A surface that is part β-sheet and part polar loop poses two chemical problems at once. The strands offer greasy side chains to cover and backbone groups to pair with, while the loops carry polar groups that water already satisfies. The target here, a portion of the DNA-binding 70 kDa subunit of ant (Formicidae) replication protein A, has such a surface, and the binder is a nanobody. All structures and binding effects described are predicted by computer, not measured in a laboratory.

Target sequence: MYNLTEGALEKIMRDIDVPNPVLQVLSYKKLPRNANKDGSGNDRFRLLISDGQKLNSFTMLSAQLNDLITKNILNDYAICEITKYFMSSVYNNGEYKRVMLILDMEVLVSGDQVGNKIGNPTNIEMKP

Starting nanobody: QVQLQESGGGSVQAGGSLTLSCAASGYTISNYAMGWFRQAPGKENEGVAAISSDGGSTTYADSVKGRFTISRDNAKDTVYLRMNSLKPEDTAIYYCASDLSGLDLNVLPDYWGQGTQVTVSS

Residues are numbered sequentially along each chain, not by an antibody scheme. At the start, the binder's framework residues E44, N45 and W112 lie against the target's strands, while its CDR3 loop reaches the target's loops and the short helix at A63 and Q64. Each mutant is made from the best design so far, the incumbent, and compared with it.

What does L100W do, enlarging a CDR3 leucine that only grazes the target's D38?

Result: The mutant is predicted to bind better and becomes the incumbent. W100 merely brushes target D38 and G39, but binder D99 gains contacts with target G39 and the S40 backbone, and binder N45 gains a backbone hydrogen bond to target S88. The benefit may therefore be indirect.

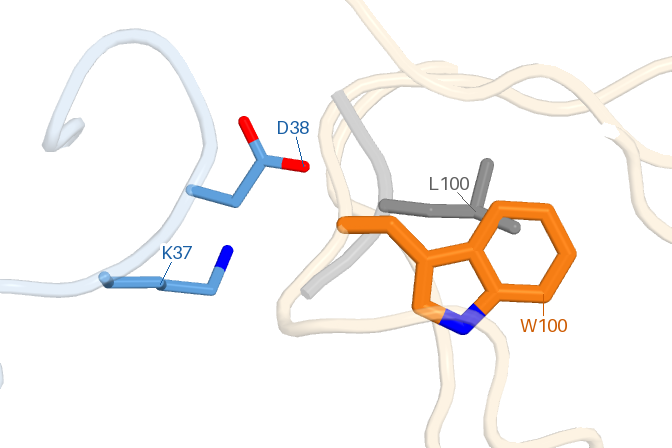
L100W near target K37 and D38, with the old side chain gray, the new one orange and target residues blue. Only one of the repeated predictions is pictured each time, with dashes for its possible hydrogen bonds; the description keeps to bonds found in a majority of the models.

CDR3 residue N106 rests against the target's Y96. How does N106E fare?

Result: Binding is predicted to be far worse, and no reliable pose emerges. A longer, charged side chain may be hard to accommodate beside this aromatic ring.

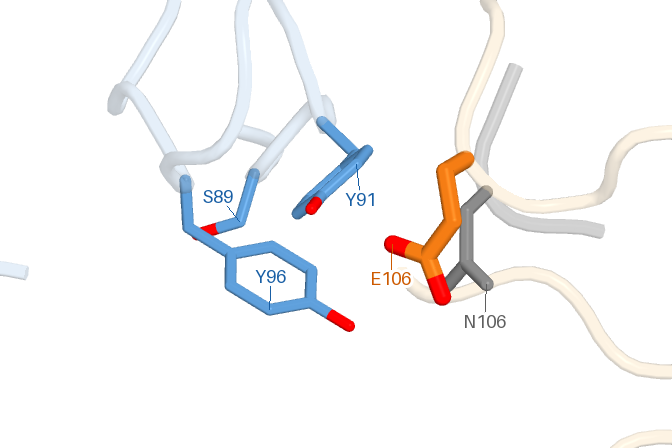
N106E with target S89, Y91 and Y96.

What if N31Y, D99H and Y111N come together? In CDR1, N31 skims target D38. In CDR3, D99 lies against target G39 and hydrogen-bonds to S40 and N42, while Y111 bonds to the same two residues and leans on target Q64.

Result: The combination is predicted to be very harmful, leaving the binder's placement uncertain. Two hydrogen-bonding partners of the target loop change at once, but no single replacement can be blamed.

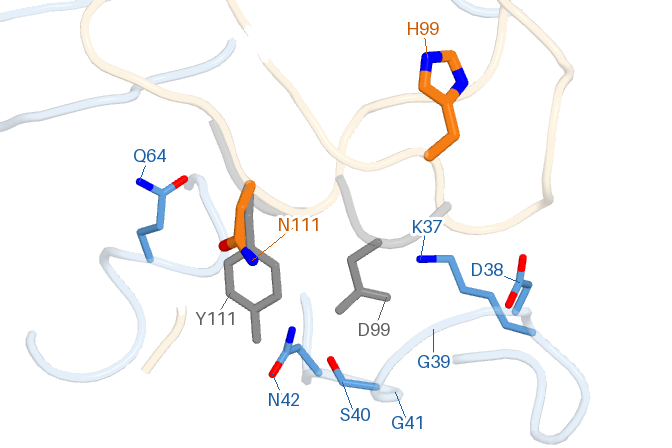
D99H and Y111N laid onto the earlier design's pose, with target K37 to N42 and Q64.

CDR3 residue D110 forms a salt bridge with target R44, hydrogen-bonds to N42 and touches A63. What follows when D110G removes its side chain?

Result: The replacement is predicted to be helpful and is kept. G110 hydrogen-bonds through its backbone to target S62 and A63, and binder Y111 gains contact with A63, although binder Y32 and D99 lose some contacts with target G39 and S40. Perhaps the salt bridge does not repay the cost of stripping water from a carboxylate.

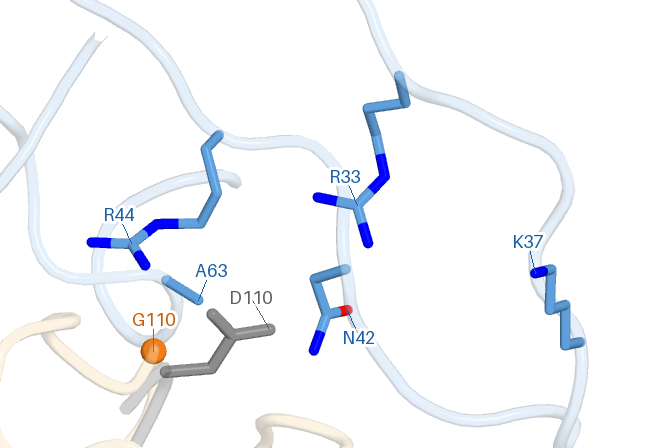
D110G with target R33, K37, N42, R44 and A63.

Next door in CDR3, P109 has only glancing contact with target R44. What is the effect of P109I?

Result: This mutant is predicted to bind much worse and has no dependable pose. So faint a contact hardly explains the loss. Proline restricts the backbone, and may hold its neighbours in position.

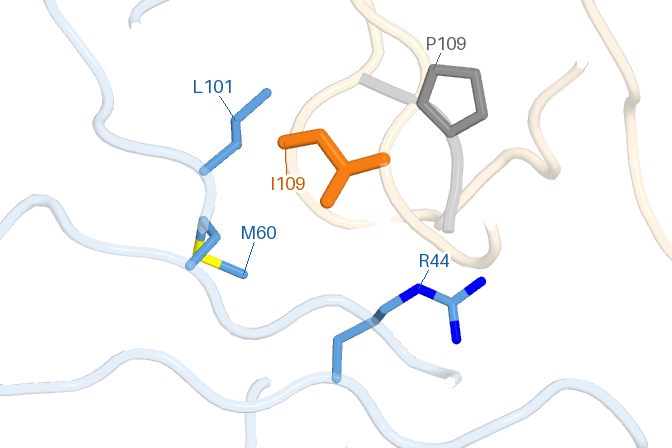
P109I with target R44, M60 and L101.

L108, also in CDR3, nestles against S88, V90 and L101 on the target's sheet. How does phenylalanine compare, in L108F?

Result: Predicted binding is far worse, with no clear placement of the binder. Both side chains are hydrophobic, so the likely difficulty is fitting a broad, rigid ring into the leucine's space.

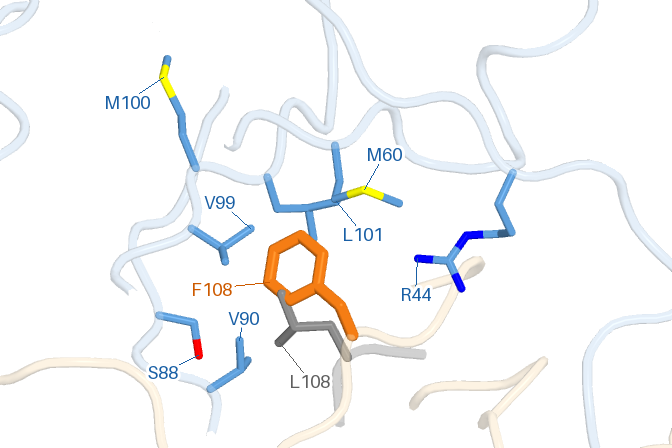
L108F with target R44, M60, S88, V90 and V99 to L101.

The binder's Y111 now hydrogen-bonds to target N42 and lies against N42, A63 and Q64. What does Y111N do on its own?

Result: It is predicted to be harmful. N111 keeps the bond to N42 and the contact with Q64 but no longer packs against N42 or A63. Binder D99 also loses its bond to N42, while W100 picks up target G41. The ring's breadth seems to matter beyond its hydrogen bond.

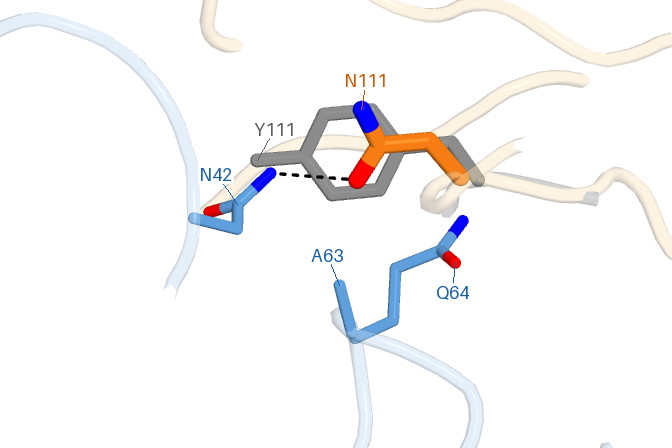
Y111N with target N42, A63 and Q64.

And Y111S, which offers those same three target residues a hydroxyl without the ring?

Result: Again the mutant is predicted to bind worse. S111 touches only target Q64. The binder's V2 gains a backbone hydrogen bond and packing there, apparently too little to make up for the tyrosine.

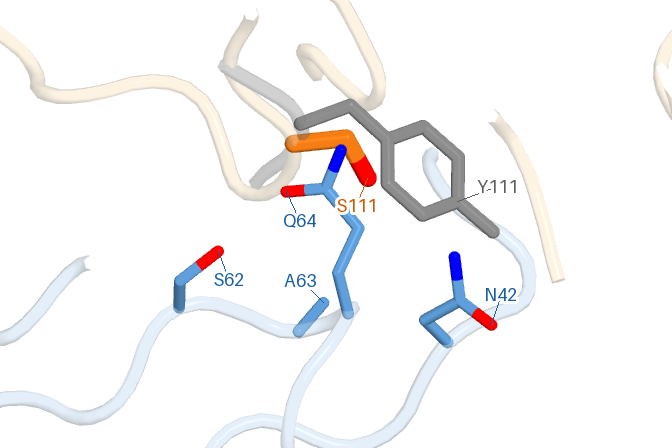
Y111S with target N42 and S62 to Q64.

In the incumbent, D99 hydrogen-bonds to target N42 and the backbone of G41. What comes of D99G?

Result: The change is predicted to be very harmful, and the pose is unresolved. Glycine cannot make the carboxylate's bonds, and its flexibility may also loosen the base of CDR3.

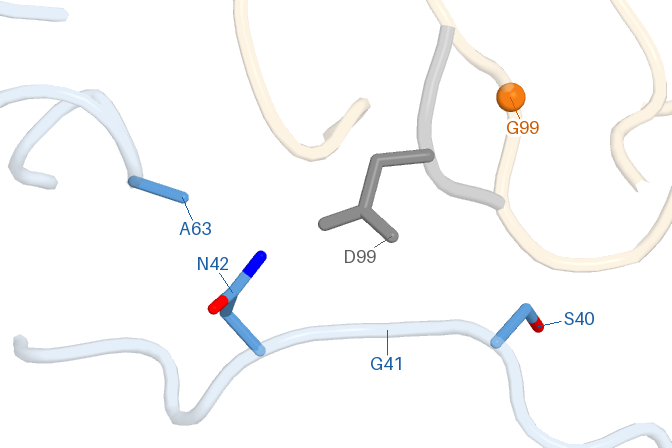
D99G laid onto the earlier design's pose, with target S40 to N42 and A63.

Y32, in CDR1, has no consistent contact with the target at this stage. What happens with Y32W?

Result: Far worse binding is predicted, without a trustworthy pose. The contacts offer no explanation, though the larger ring might crowd the binder's own loops.

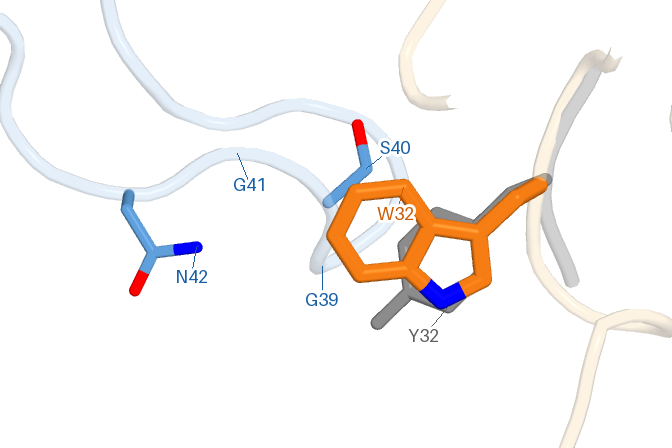
Y32W laid onto the earlier design's pose, with target G39 to N42.

How do S101R, G102S and G110A act together in CDR3? S101 grazes target D38, G102 makes no lasting contact, and G110 bonds through its backbone to target S62 and A63.

Result: The mutant is predicted to bind better, so all three replacements pass into the incumbent. A110 keeps both backbone bonds and adds packing against target R44. R101 still only grazes D38, and S102 remains clear of the target. The new methyl contact, charge attraction or a stiffer loop could each contribute, and the credit cannot be divided.

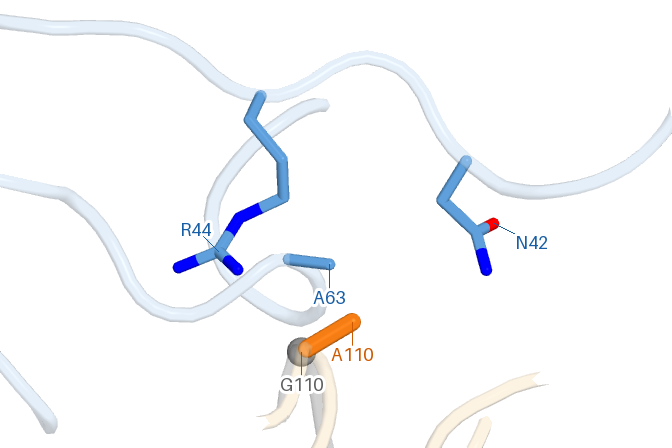
G110A with target N42, R44 and A63.

Y111 still bonds to target N42 and covers N42, A63 and Q64. What about Y111Q, with an amide that reaches farther than asparagine's?

Result: The prediction is for worse binding. Q111 retains only the A63 contact, and binder N106 loses a backbone bond to target Y91. None of the three smaller polar side chains reproduces the tyrosine's coverage, which probably explains their shared outcome.

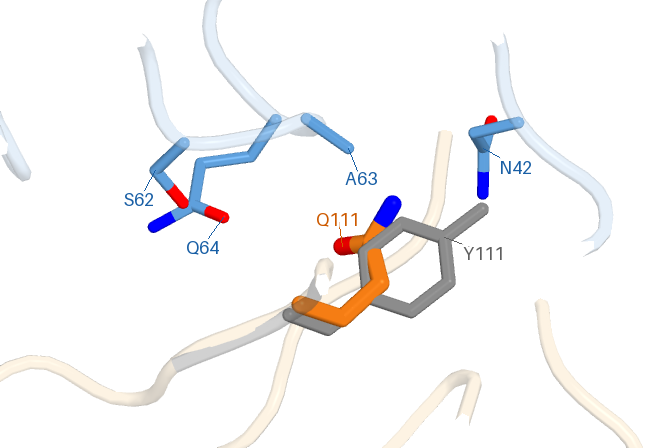
Y111Q with target N42 and S62 to Q64.

The binder's R101 just brushes target D38. What does R101L make of this position?

Result: Leucine is predicted to be very harmful, even though it gains packing against target N34. The contacts do not account for so large a drop. A greasy side chain may be ill suited to this polar loop.

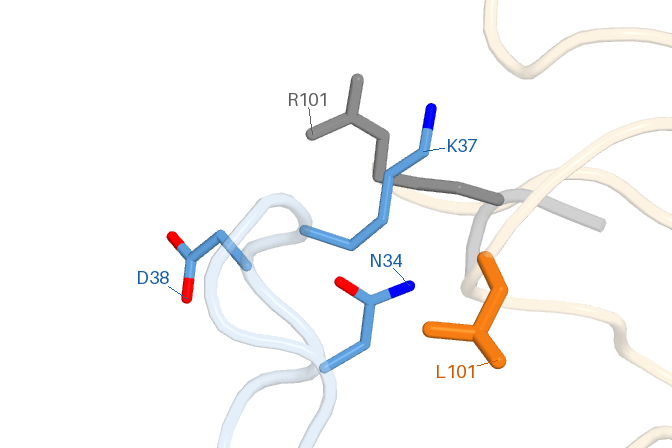
R101L with target N34, K37 and D38.

What happens with R101Y, A110D and Y111R combined? R101 skims target D38, A110 touches target R44 and bonds to S62 and A63, and Y111 spans target N42, A63 and Q64.

Result: The mutant is predicted to bind far worse. Y101 meets target A35 and N36. D110 packs against N42 and R44 and keeps the A63 bond but not the one to S62, while R111 holds only a hydrogen bond to N42. Lost packing at 111 fits the earlier pattern, but any of the three may contribute.

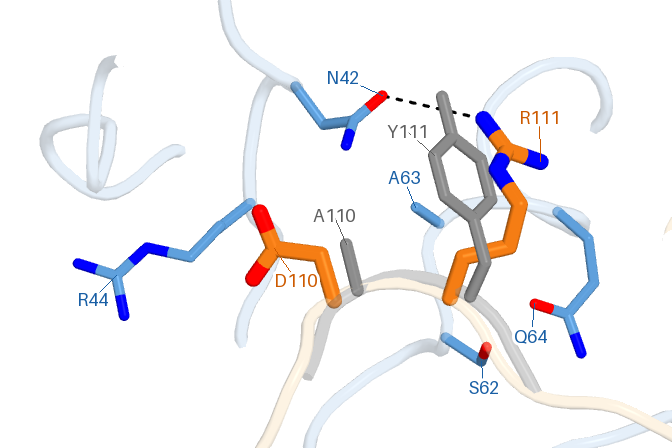
A110D and Y111R with target N42, R44 and S62 to Q64.

L108 now contacts target S88, V90, V99 and L101, and its backbone bonds to target R44. How does L108G turn out?

Result: Much worse binding is predicted, and the binder has no definite pose. Glycine would leave the hydrophobic patch uncovered. Taken with phenylalanine, this suggests that both size and shape matter.

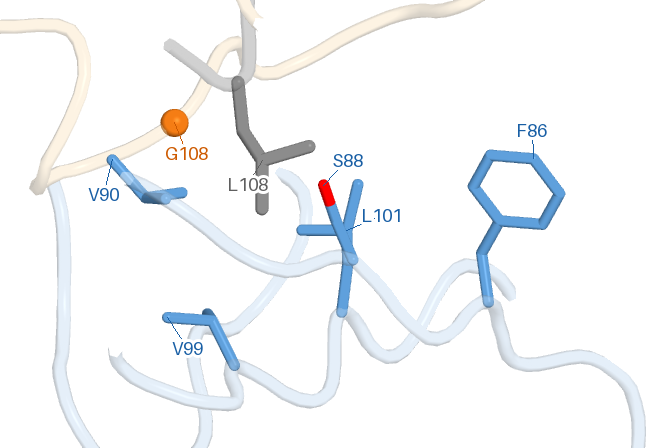
L108G with target F86, S88, V90, V99 and L101.

What is the joint effect of W100L, N106S and A110D? W100 grazes target D38, N106 pairs backbone to backbone with target Y91, and A110 contacts target R44, S62 and A63.

Result: The set is predicted to be harmful. L100 has no regular contact, while S106 keeps the Y91 bond and touches target Y96. D110 regains its salt bridge to R44 and its bond to N42 but loses the backbone bond to A63. Binder Y95 and Y111 lose contact with target L103 and A63, respectively. Reversing earlier favorable changes at 100 and 110 may be the cause, although serine's part is unknown.

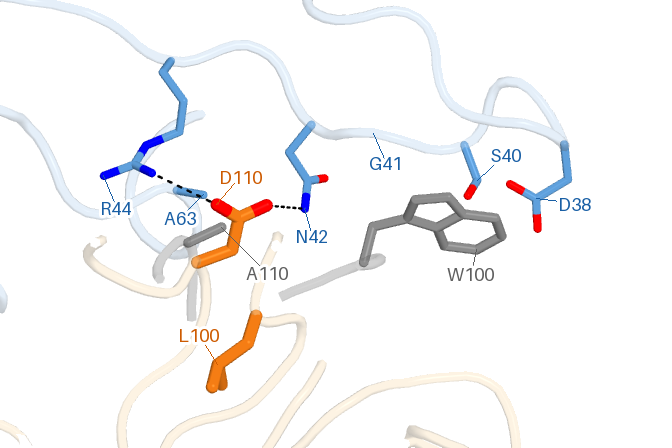
A110D and W100L with target D38, S40 to N42, R44 and A63.

N106 meets the target's Y91 through a backbone hydrogen bond. How does N106P fare there?

Result: Proline is predicted to be very harmful, and no convincing pose is found. It has no backbone NH and restricts the chain's angles, either of which could disrupt pairing with the target strand.

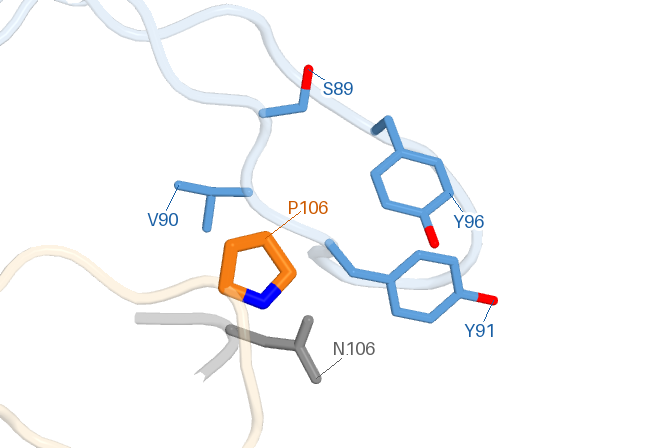
N106P with target S89 to Y91 and Y96.

What do R101K, L108A and A110S do as a group? R101 brushes target D38, L108 covers target S88, V90, V99 and L101 and bonds to R44, and A110 meets target R44, S62 and A63.

Result: The mutant is predicted to bind far worse, with its pose in doubt. Shortening L108 is a plausible cause, given the glycine result, but the other replacements cannot be cleared.

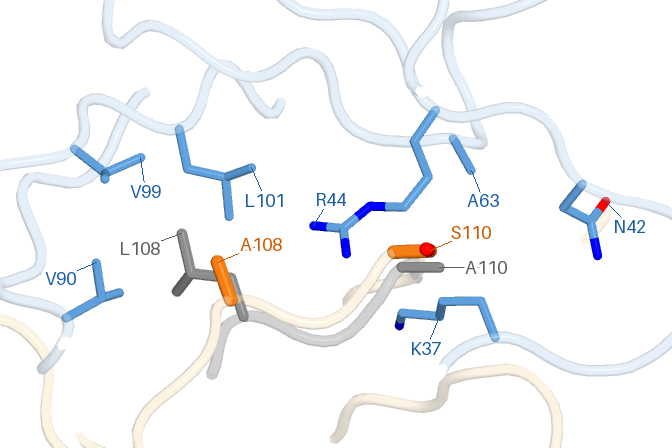
A110S and L108A with target K37, N42, R44, A63, V90, V99 and L101.

The best design overall carries L100W, S101R, G102S and D110A. It is predicted to bind far better than the starting nanobody, and its interface is modelled with confidence.

Final nanobody: QVQLQESGGGSVQAGGSLTLSCAASGYTISNYAMGWFRQAPGKENEGVAAISSDGGSTTYADSVKGRFTISRDNAKDTVYLRMNSLKPEDTAIYYCASDWRSLDLNVLPAYWGQGTQVTVSS

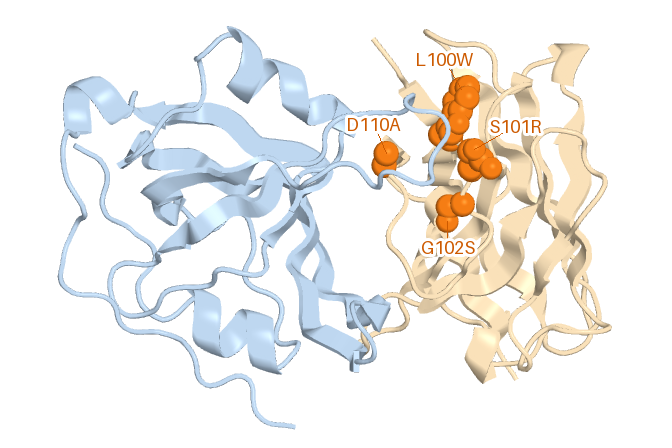
The whole final complex, with the target pale blue, the binder pale orange and side chains that differ from the start as orange spheres.

What, then, does this target want? On its sheet, the predictions favor hydrophobic cover and backbone pairing. Binder L108 fits over target V90, V99 and L101, where neither phenylalanine nor glycine substitutes well, and position 106 pairs with target Y91, where glutamate and proline are disfavored. The framework also carries much of the interface, though no mutant tests it. Binder Y95 and W112 cover target F86 and L103, E44 forms a salt bridge with target R98, N45 pairs with target M87, and Q114 bonds to target K84.

At the target's loop and helix, the predictions favor a small, uncharged residue at binder position 110, with its backbone bonded to target S62 and A63, followed by tyrosine at 111 to span target N42, A63 and Q64. They also favor keeping the binder's Y32, D99, W100, R101 and P109, although several of these hardly touch the target. The things to avoid are leucine at 101, a smaller polar residue at 111, and aspartate at 110, even with the salt bridge it can offer.